Q: What is the target, and where is the binding site?

A: It is a nucleotidyltransferase domain-containing protein from the TACK group of archaea, possibly just one domain. The site spans its C-terminal strands and loops and nearby helices.

Q: Here is the target: MKEYYRTLLKELLKALKNRFKEKLYCMVIYGSVARDEAKPDSDIDILLVIEDLPKSRLERQKLFIEVEEKIRPFIDELWDKGIYIDFSPIILTPSEAQRLRPLYLDMVDDAVIIYEKNGFFTNILRRLKKKLKEMNARKVHVGKRWYWVLKEPYVPGEVIEVE

And the starting minibinder, 79 residues long: QNLSLANQFVMFSAKDDDDKEEMMEYFAKRLGMSVEELEEQAEEQKEENDFDDYEEDYYIFEFDANGDGSGSRSYVRFR

In silico complex, binder last:
Amino acid sequence: MKEYYRTLLKELLKALKNRFKEKLYCMVIYGSVARDEAKPDSDIDILLVIEDLPKSRLERQKLFIEVEEKIRPFIDELWDKGIYIDFSPIILTPSEAQRLRPLYLDMVDDAVIIYEKNGFFTNILRRLKKKLKEMNARKVHVGKRWYWVLKEPYVPGEVIEVE
Amino acid sequence: QNLSLANQFVMFSAKDDDDKEEMMEYFAKRLGMSVEELEEQAEEQKEENDFDDYEEDYYIFEFDANGDGSGSRSYVRFR
């Protein structure tokens, strides 16, 4: 991860902690920024886990935008240098985050945990890694992209549980 | 391996339409399926797995080389 991302994300974390205090469970970076493969116009993929959120995704996004505005000067400074910051947040409650999710497959190898309370997300990823190993799951690369083979061979008609 | 995708249960993500189309075409060619058939299967997997809007860019496919299709539908569930 490039240093200007680390600096920006430290400021974002400060703003999140100020707004949510002990309700902030984790802040996790994934995707091209976490892999150090981002272009200047790449989105910053973020997973946030926060207690006591409204059910509406729109309302969660509004809360994030309010926090993002606190770091606007840092975003504008990077913009002036040709670095276009646009966050792509996924905002979950702790109970929503606890079940394994397809989206965690993009995080299991490459995620950068900026902050977590008591190993919250580290433990979720360890559970997923253990299950993937038990299933003999593997990545297959197609150029810069990849897919997961979750089961091979599979038994037609089975339900494959990732839990 | 030199084998096809036969008897694999696979998943990928694609955030933009170009990446999605490239991956769908890759699988369609190797599976002998149309992109439309793959998209239908992906929607069925989303419904079975109760994917929420955060997982709309994620696609799960099954490939059954022995080809019964309808009675052999498998699913993956994340919990």

How are its mutations judged?

A: Each trial is compared with the running best. All structures and binding verdicts come from computation, not experiment.

Q: What happens with binder Phe27 to Glu and Val76 to His?

A: Predicted affinity falls sharply. Phe27 lay against target Tyr147, and Val76 against target Ile160. The mutant cannot be placed reliably, so a penalty for polar groups at these hydrophobic contacts is only an inference.

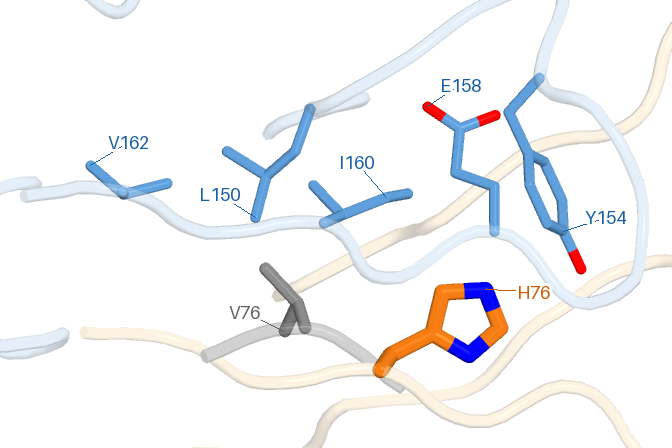
Val76 to His near target Leu150, Ile160 and Val162, with the old side chain gray, the new orange and target residues blue. Each close-up shows one of several predicted models, with close polar atoms joined by dashes; the text goes by what most predictions agree on, which may be fewer bonds.

Q: Phe12 to Leu with Phe51 to Ile?

A: The pair is predicted to weaken binding. Leu12 still meets target Tyr147, but position 51 lets go of target Pro102. Losing a ring against proline may be part of the cost.

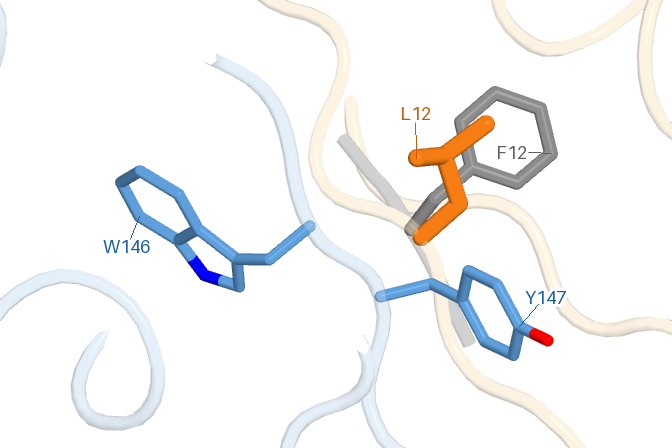
Phe12 to Leu beside target Trp146 and Tyr147.

Q: Asn7 to Tyr with Phe51 to Leu?

A: Predicted affinity is lower. Leu51 keeps target Pro102. In its loop, Tyr7 rests on target Tyr154 and Pro156 but loses Asn7's backbone hydrogen bond to Tyr154, a plausible cause.

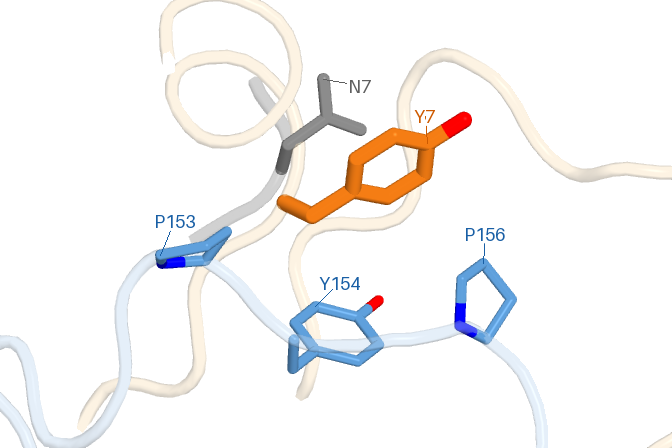
Asn7 to Tyr near target Pro153, Tyr154 and Pro156.

Q: Glu62 to Asn with Val76 to Ile?

A: Predicted affinity rises, and both enter the running best. Asn62 preserves the hydrogen bond to target Tyr154. On the third strand, Val76 reached only target Ile160, whereas Ile76 adds Leu150 and Val162, probably filling this hydrophobic patch better.

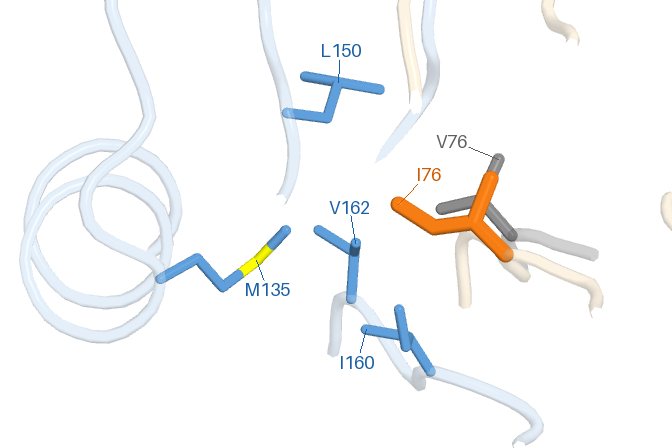
Val76 to Ile among target Met135, Leu150, Ile160 and Val162.

Q: What about Met11 to Tyr and Ser74 to Leu?

A: They are predicted to be very harmful. Tyr11 keeps methionine's contacts and adds a hydrogen bond to target Pro102's backbone. Suspicion falls on Leu74, which loses serine's contact with target Tyr154 and hydrogen bond to Gly157.

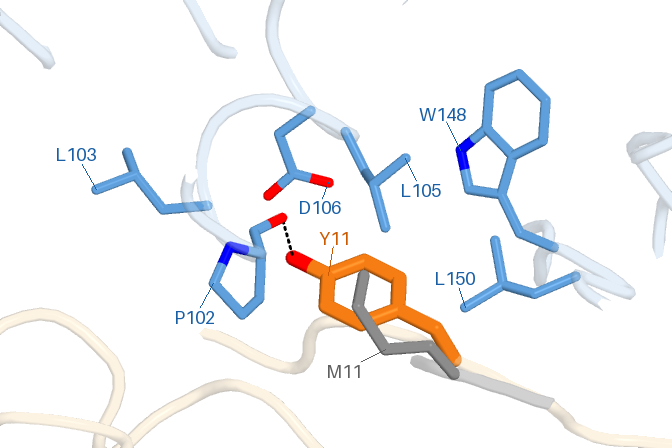
Met11 to Tyr near target Pro102, Leu105, Trp148 and Leu150.

Q: Asp50 to Gly with Arg73 to Lys?

A: These are predicted to be harmless, but are not kept. Before and after, loop position 50 has no lasting target contact, and 73 only grazes target Gly157 and Glu158.

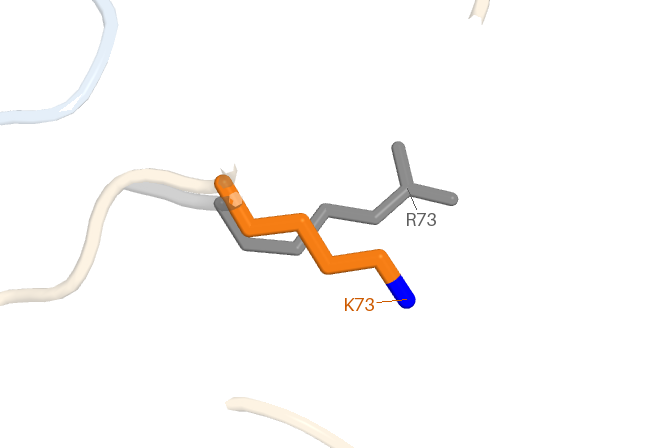
Arg73 to Lys, with no target residue close enough to draw.

Q: Ala6 to Ser with Met11 to Leu?

A: Predicted affinity holds level, so the running best stays. Ser6 gains a hydrogen bond to target Glu152. Leu11 trades target Pro102 for Trp148 while keeping Leu105 and Leu150, suggesting another hydrophobic side chain can serve.

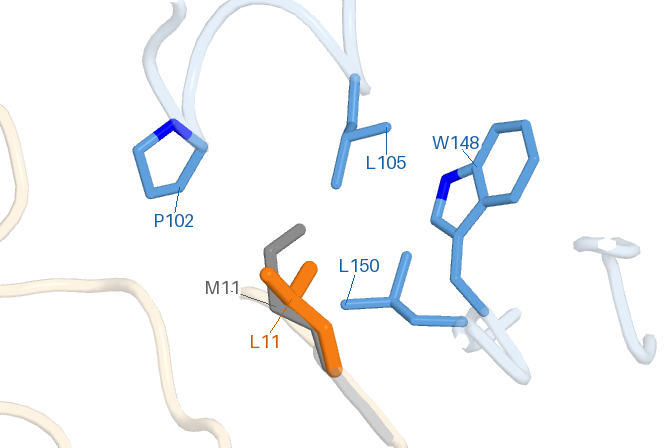
Met11 to Leu among target Pro102, Leu105, Trp148 and Leu150.

Q: Phe12 to Glu with Ser13 to Ala?

A: Predicted affinity is far lower. Position 12 largely leaves target Tyr147, and alanine lacks the hydroxyl that bonded to target Asp106. Binder Asn7 and Phe9 also lose backbone bonds, so the first strand may loosen.

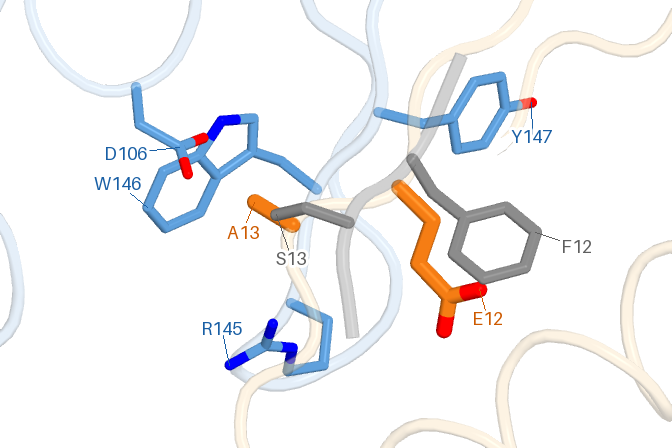
Phe12 to Glu and Ser13 to Ala near target Asp106, Arg145 and Tyr147.

Q: How about Glu22 to Phe and Arg79 to Val?

A: Predicted binding is about unchanged, and neither is kept. Salt bridges to target Arg145 and Glu161 give way to packing, Phe22 against target Val142 and Arg145, Val79 against Glu163. Position 79's backbone bonds survive, perhaps explaining the tolerance.

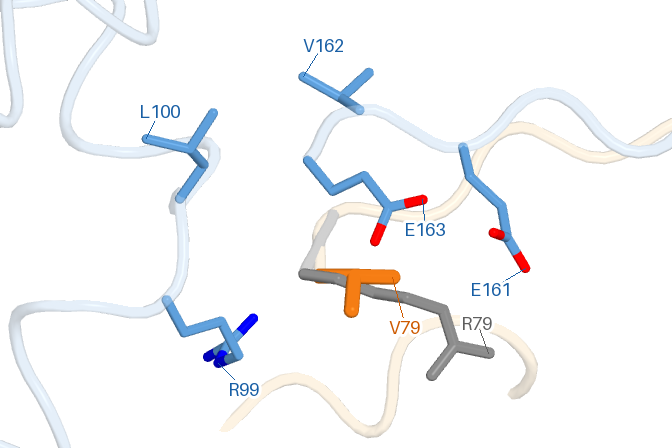
Arg79 to Val near target Leu100, Glu161, Val162 and Glu163.

Q: Val10 to Ala with Asp19 to Glu?

A: This trial is predicted to be harmful. Glu19 retains the salt bridge to target Arg145. The likelier cause is Ala10, which keeps target Tyr147 but no longer reaches Val149.

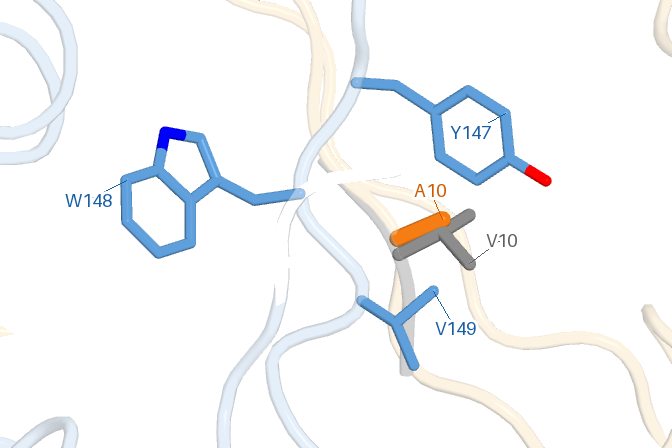
Val10 to Ala beside target Tyr147, Trp148 and Val149.

Q: Gln8 to Asn with Phe63 to Leu?

A: Predicted affinity falls. Asn8 loses the hydrogen bond to target Glu152, presumably being too short, and position 63 loses its backbone bond to target Tyr154. Either could matter.

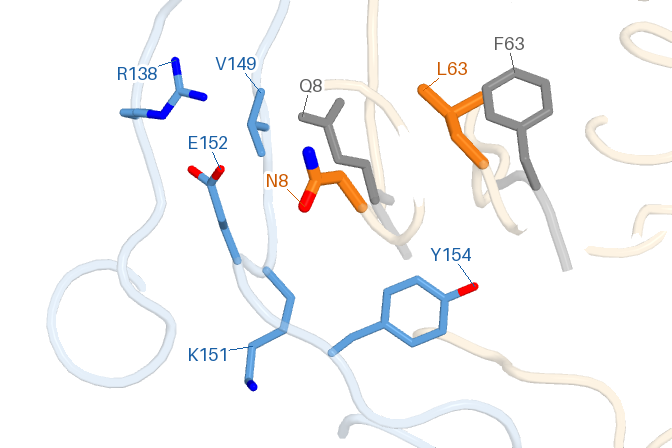
Gln8 to Asn and Phe63 to Leu near target Val149, Glu152 and Tyr154.

Q: Asn62 to His with Ile76 to Val?

A: Together they are predicted to weaken binding. His62 touches target Tyr154 without the hydrogen bond, and Val76 gives up target Leu150 and Val162. Their effects cannot be separated here.

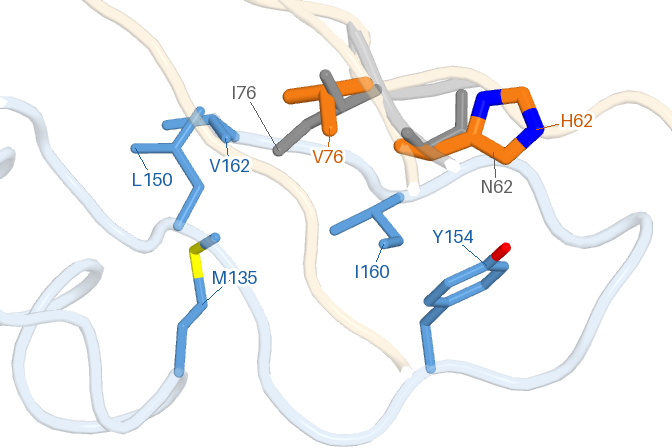
Ile76 to Val and Asn62 to His near target Leu150, Tyr154, Ile160 and Val162.

Q: Phe27 to Gln with Tyr58 to Phe?

A: The pair is predicted to be helpful and joins the running best. Gln27, on the first helix, still contacts target Tyr147, and binder Arg30 now packs against that tyrosine and hydrogen-bonds to it. Phe58 stays on target Pro102, Leu103 and Asp106, so its lost hydrogen bond to Asp106 seems dispensable.

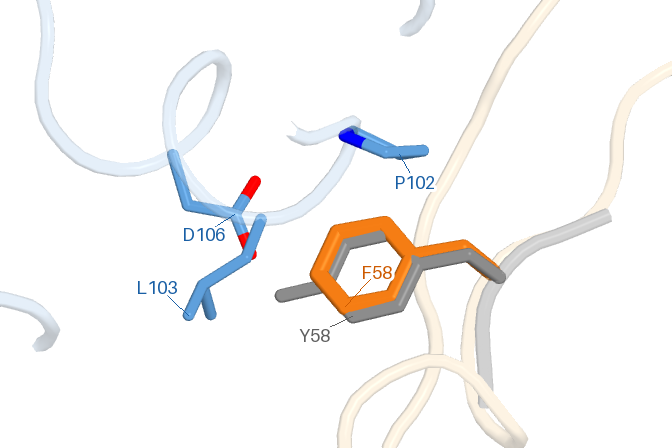
Tyr58 to Phe beside target Pro102, Leu103 and Asp106.

Q: And Gln27 to Phe with Asp50 to Gly?

A: Predicted affinity is lower. Phe27 also meets target Tyr147, but binder Arg30 loses its hold there, perhaps crowded out. Gly50 only brushes target Arg99 and was tolerated earlier, pointing to position 27, although binder Asp53 also loses its salt bridge to target Arg57.

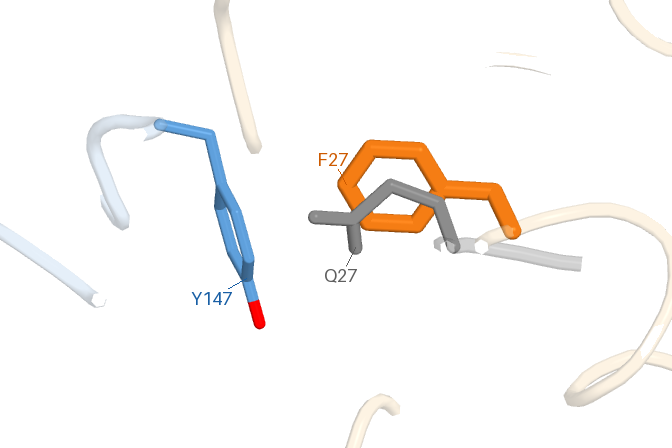
Gln27 to Phe beside target Tyr147.

Q: Ala42 to Ser with Ser72 to Glu?

A: The mutations are predicted to be harmless, and the running best stands. Helix position 42 remains off the interface, while Glu72 settles against target Gly157, which serine only skimmed.

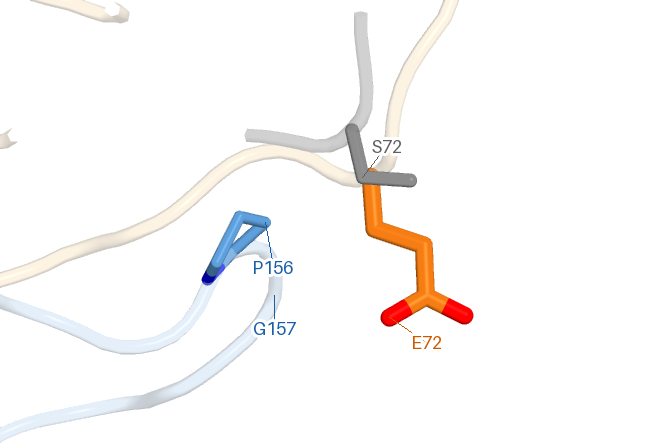
Ser72 to Glu near target Pro156 and Gly157.

Q: Asp64 to Ile with Phe78 to Leu?

A: Predicted affinity falls steeply. Position 64 hardly meets target Tyr154 either way. Phe78 spanned target Leu100, Arg101, Pro102, Leu105 and Val162, but leucine reaches only Pro102 and Val162, probably underfilling the pocket.

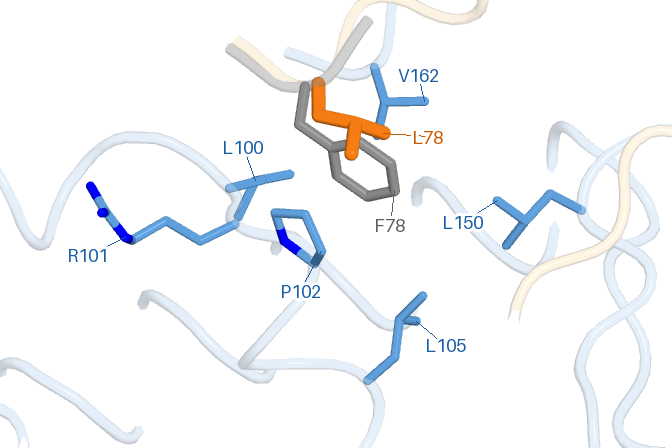
Phe78 to Leu among target Leu100, Arg101, Pro102, Leu105 and Val162.

Q: Gln8 to Asp with Glu55 to Leu?

A: They are predicted to weaken binding greatly. Asp8 replaces a hydrogen bond to target Glu152 with a nearby like charge, and Leu55 forfeits the salt bridge to target Arg101. Both plausibly spoil the charge match.

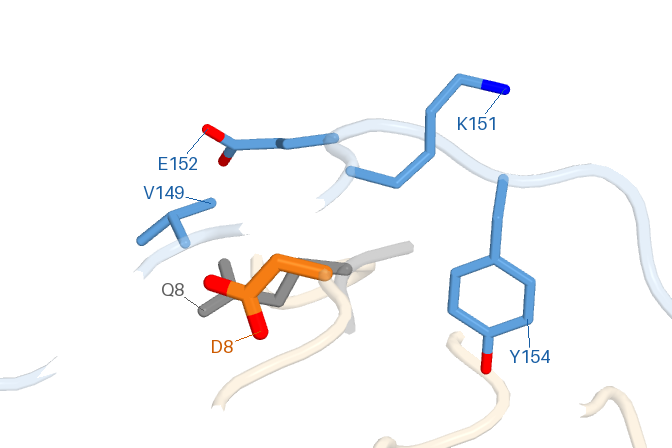
Gln8 to Asp near target Val149, Lys151 and Glu152.

Q: Met11 to Tyr with Phe51 to Leu?

A: Predicted affinity is about the same, and neither is adopted. Leu51 keeps target Pro102. Tyr11 adds hydrogen bonds to target Pro102 and Asp106, possibly offset by binder Phe58 losing target Leu103 and Asp106. This further implicates Leu74 in the earlier Tyr11 trial.

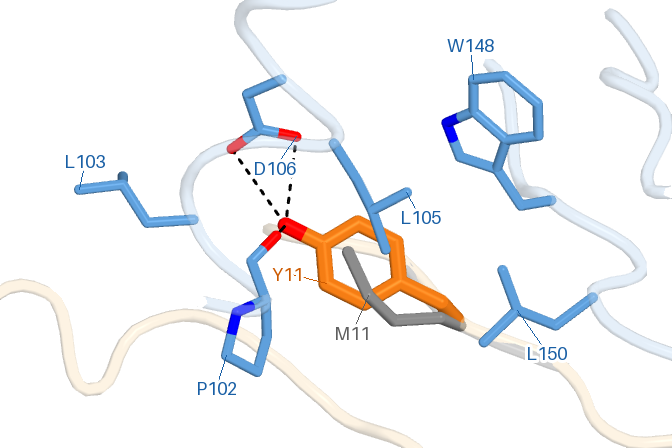
Met11 to Tyr near target Pro102, Leu105, Asp106 and Trp148.

Q: Which design is best overall?

A: The one carrying Phe27 to Gln, Tyr58 to Phe, Glu62 to Asn and Val76 to Ile, with far higher predicted affinity than the start: QNLSLANQFVMFSAKDDDDKEEMMEYQAKRLGMSVEELEEQAEEQKEENDFDDYEEDFYIFNFDANGDGSGSRSYIRFR

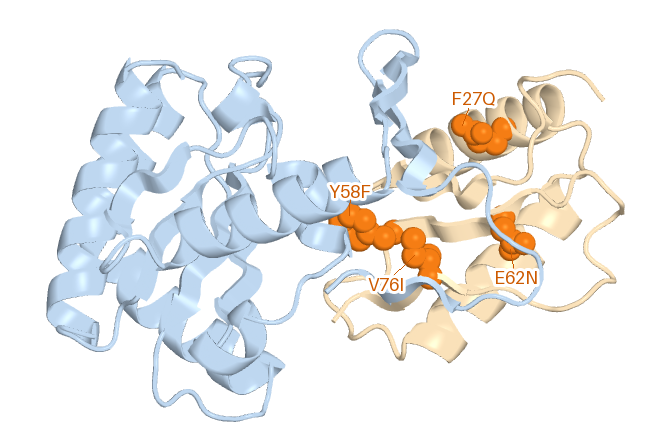
The final complex, target pale blue and binder pale orange, with side chains changed from the start as orange spheres.

Q: What does this target want from a binder?

A: The predictions favor two binder strands pairing with the target's backbone, around Trp148 to Lys151 and Glu158 to Val162. They favor ample hydrophobic side chains: binder Val10 and Phe12 at target Tyr147, Ile76 at target Leu150, Ile160 and Val162, and Phe58 and Phe78 around target Pro102. Binder position 11 accepts Met, Leu or Tyr.

Favored polar pairs, binder first, are Gln8 with Glu152, Ser13 with Asp106, Glu55 with Arg101, Asn62 with Tyr154, Ser74 with Gly157, and Arg30, alongside Gln27, with Tyr147. Since mutations come in pairs, individual roles remain inferred, but the predictions argue against shrinking the hydrophobic anchors, breaking these polar pairs or backbone bonds, and placing negative charge beside target Glu152.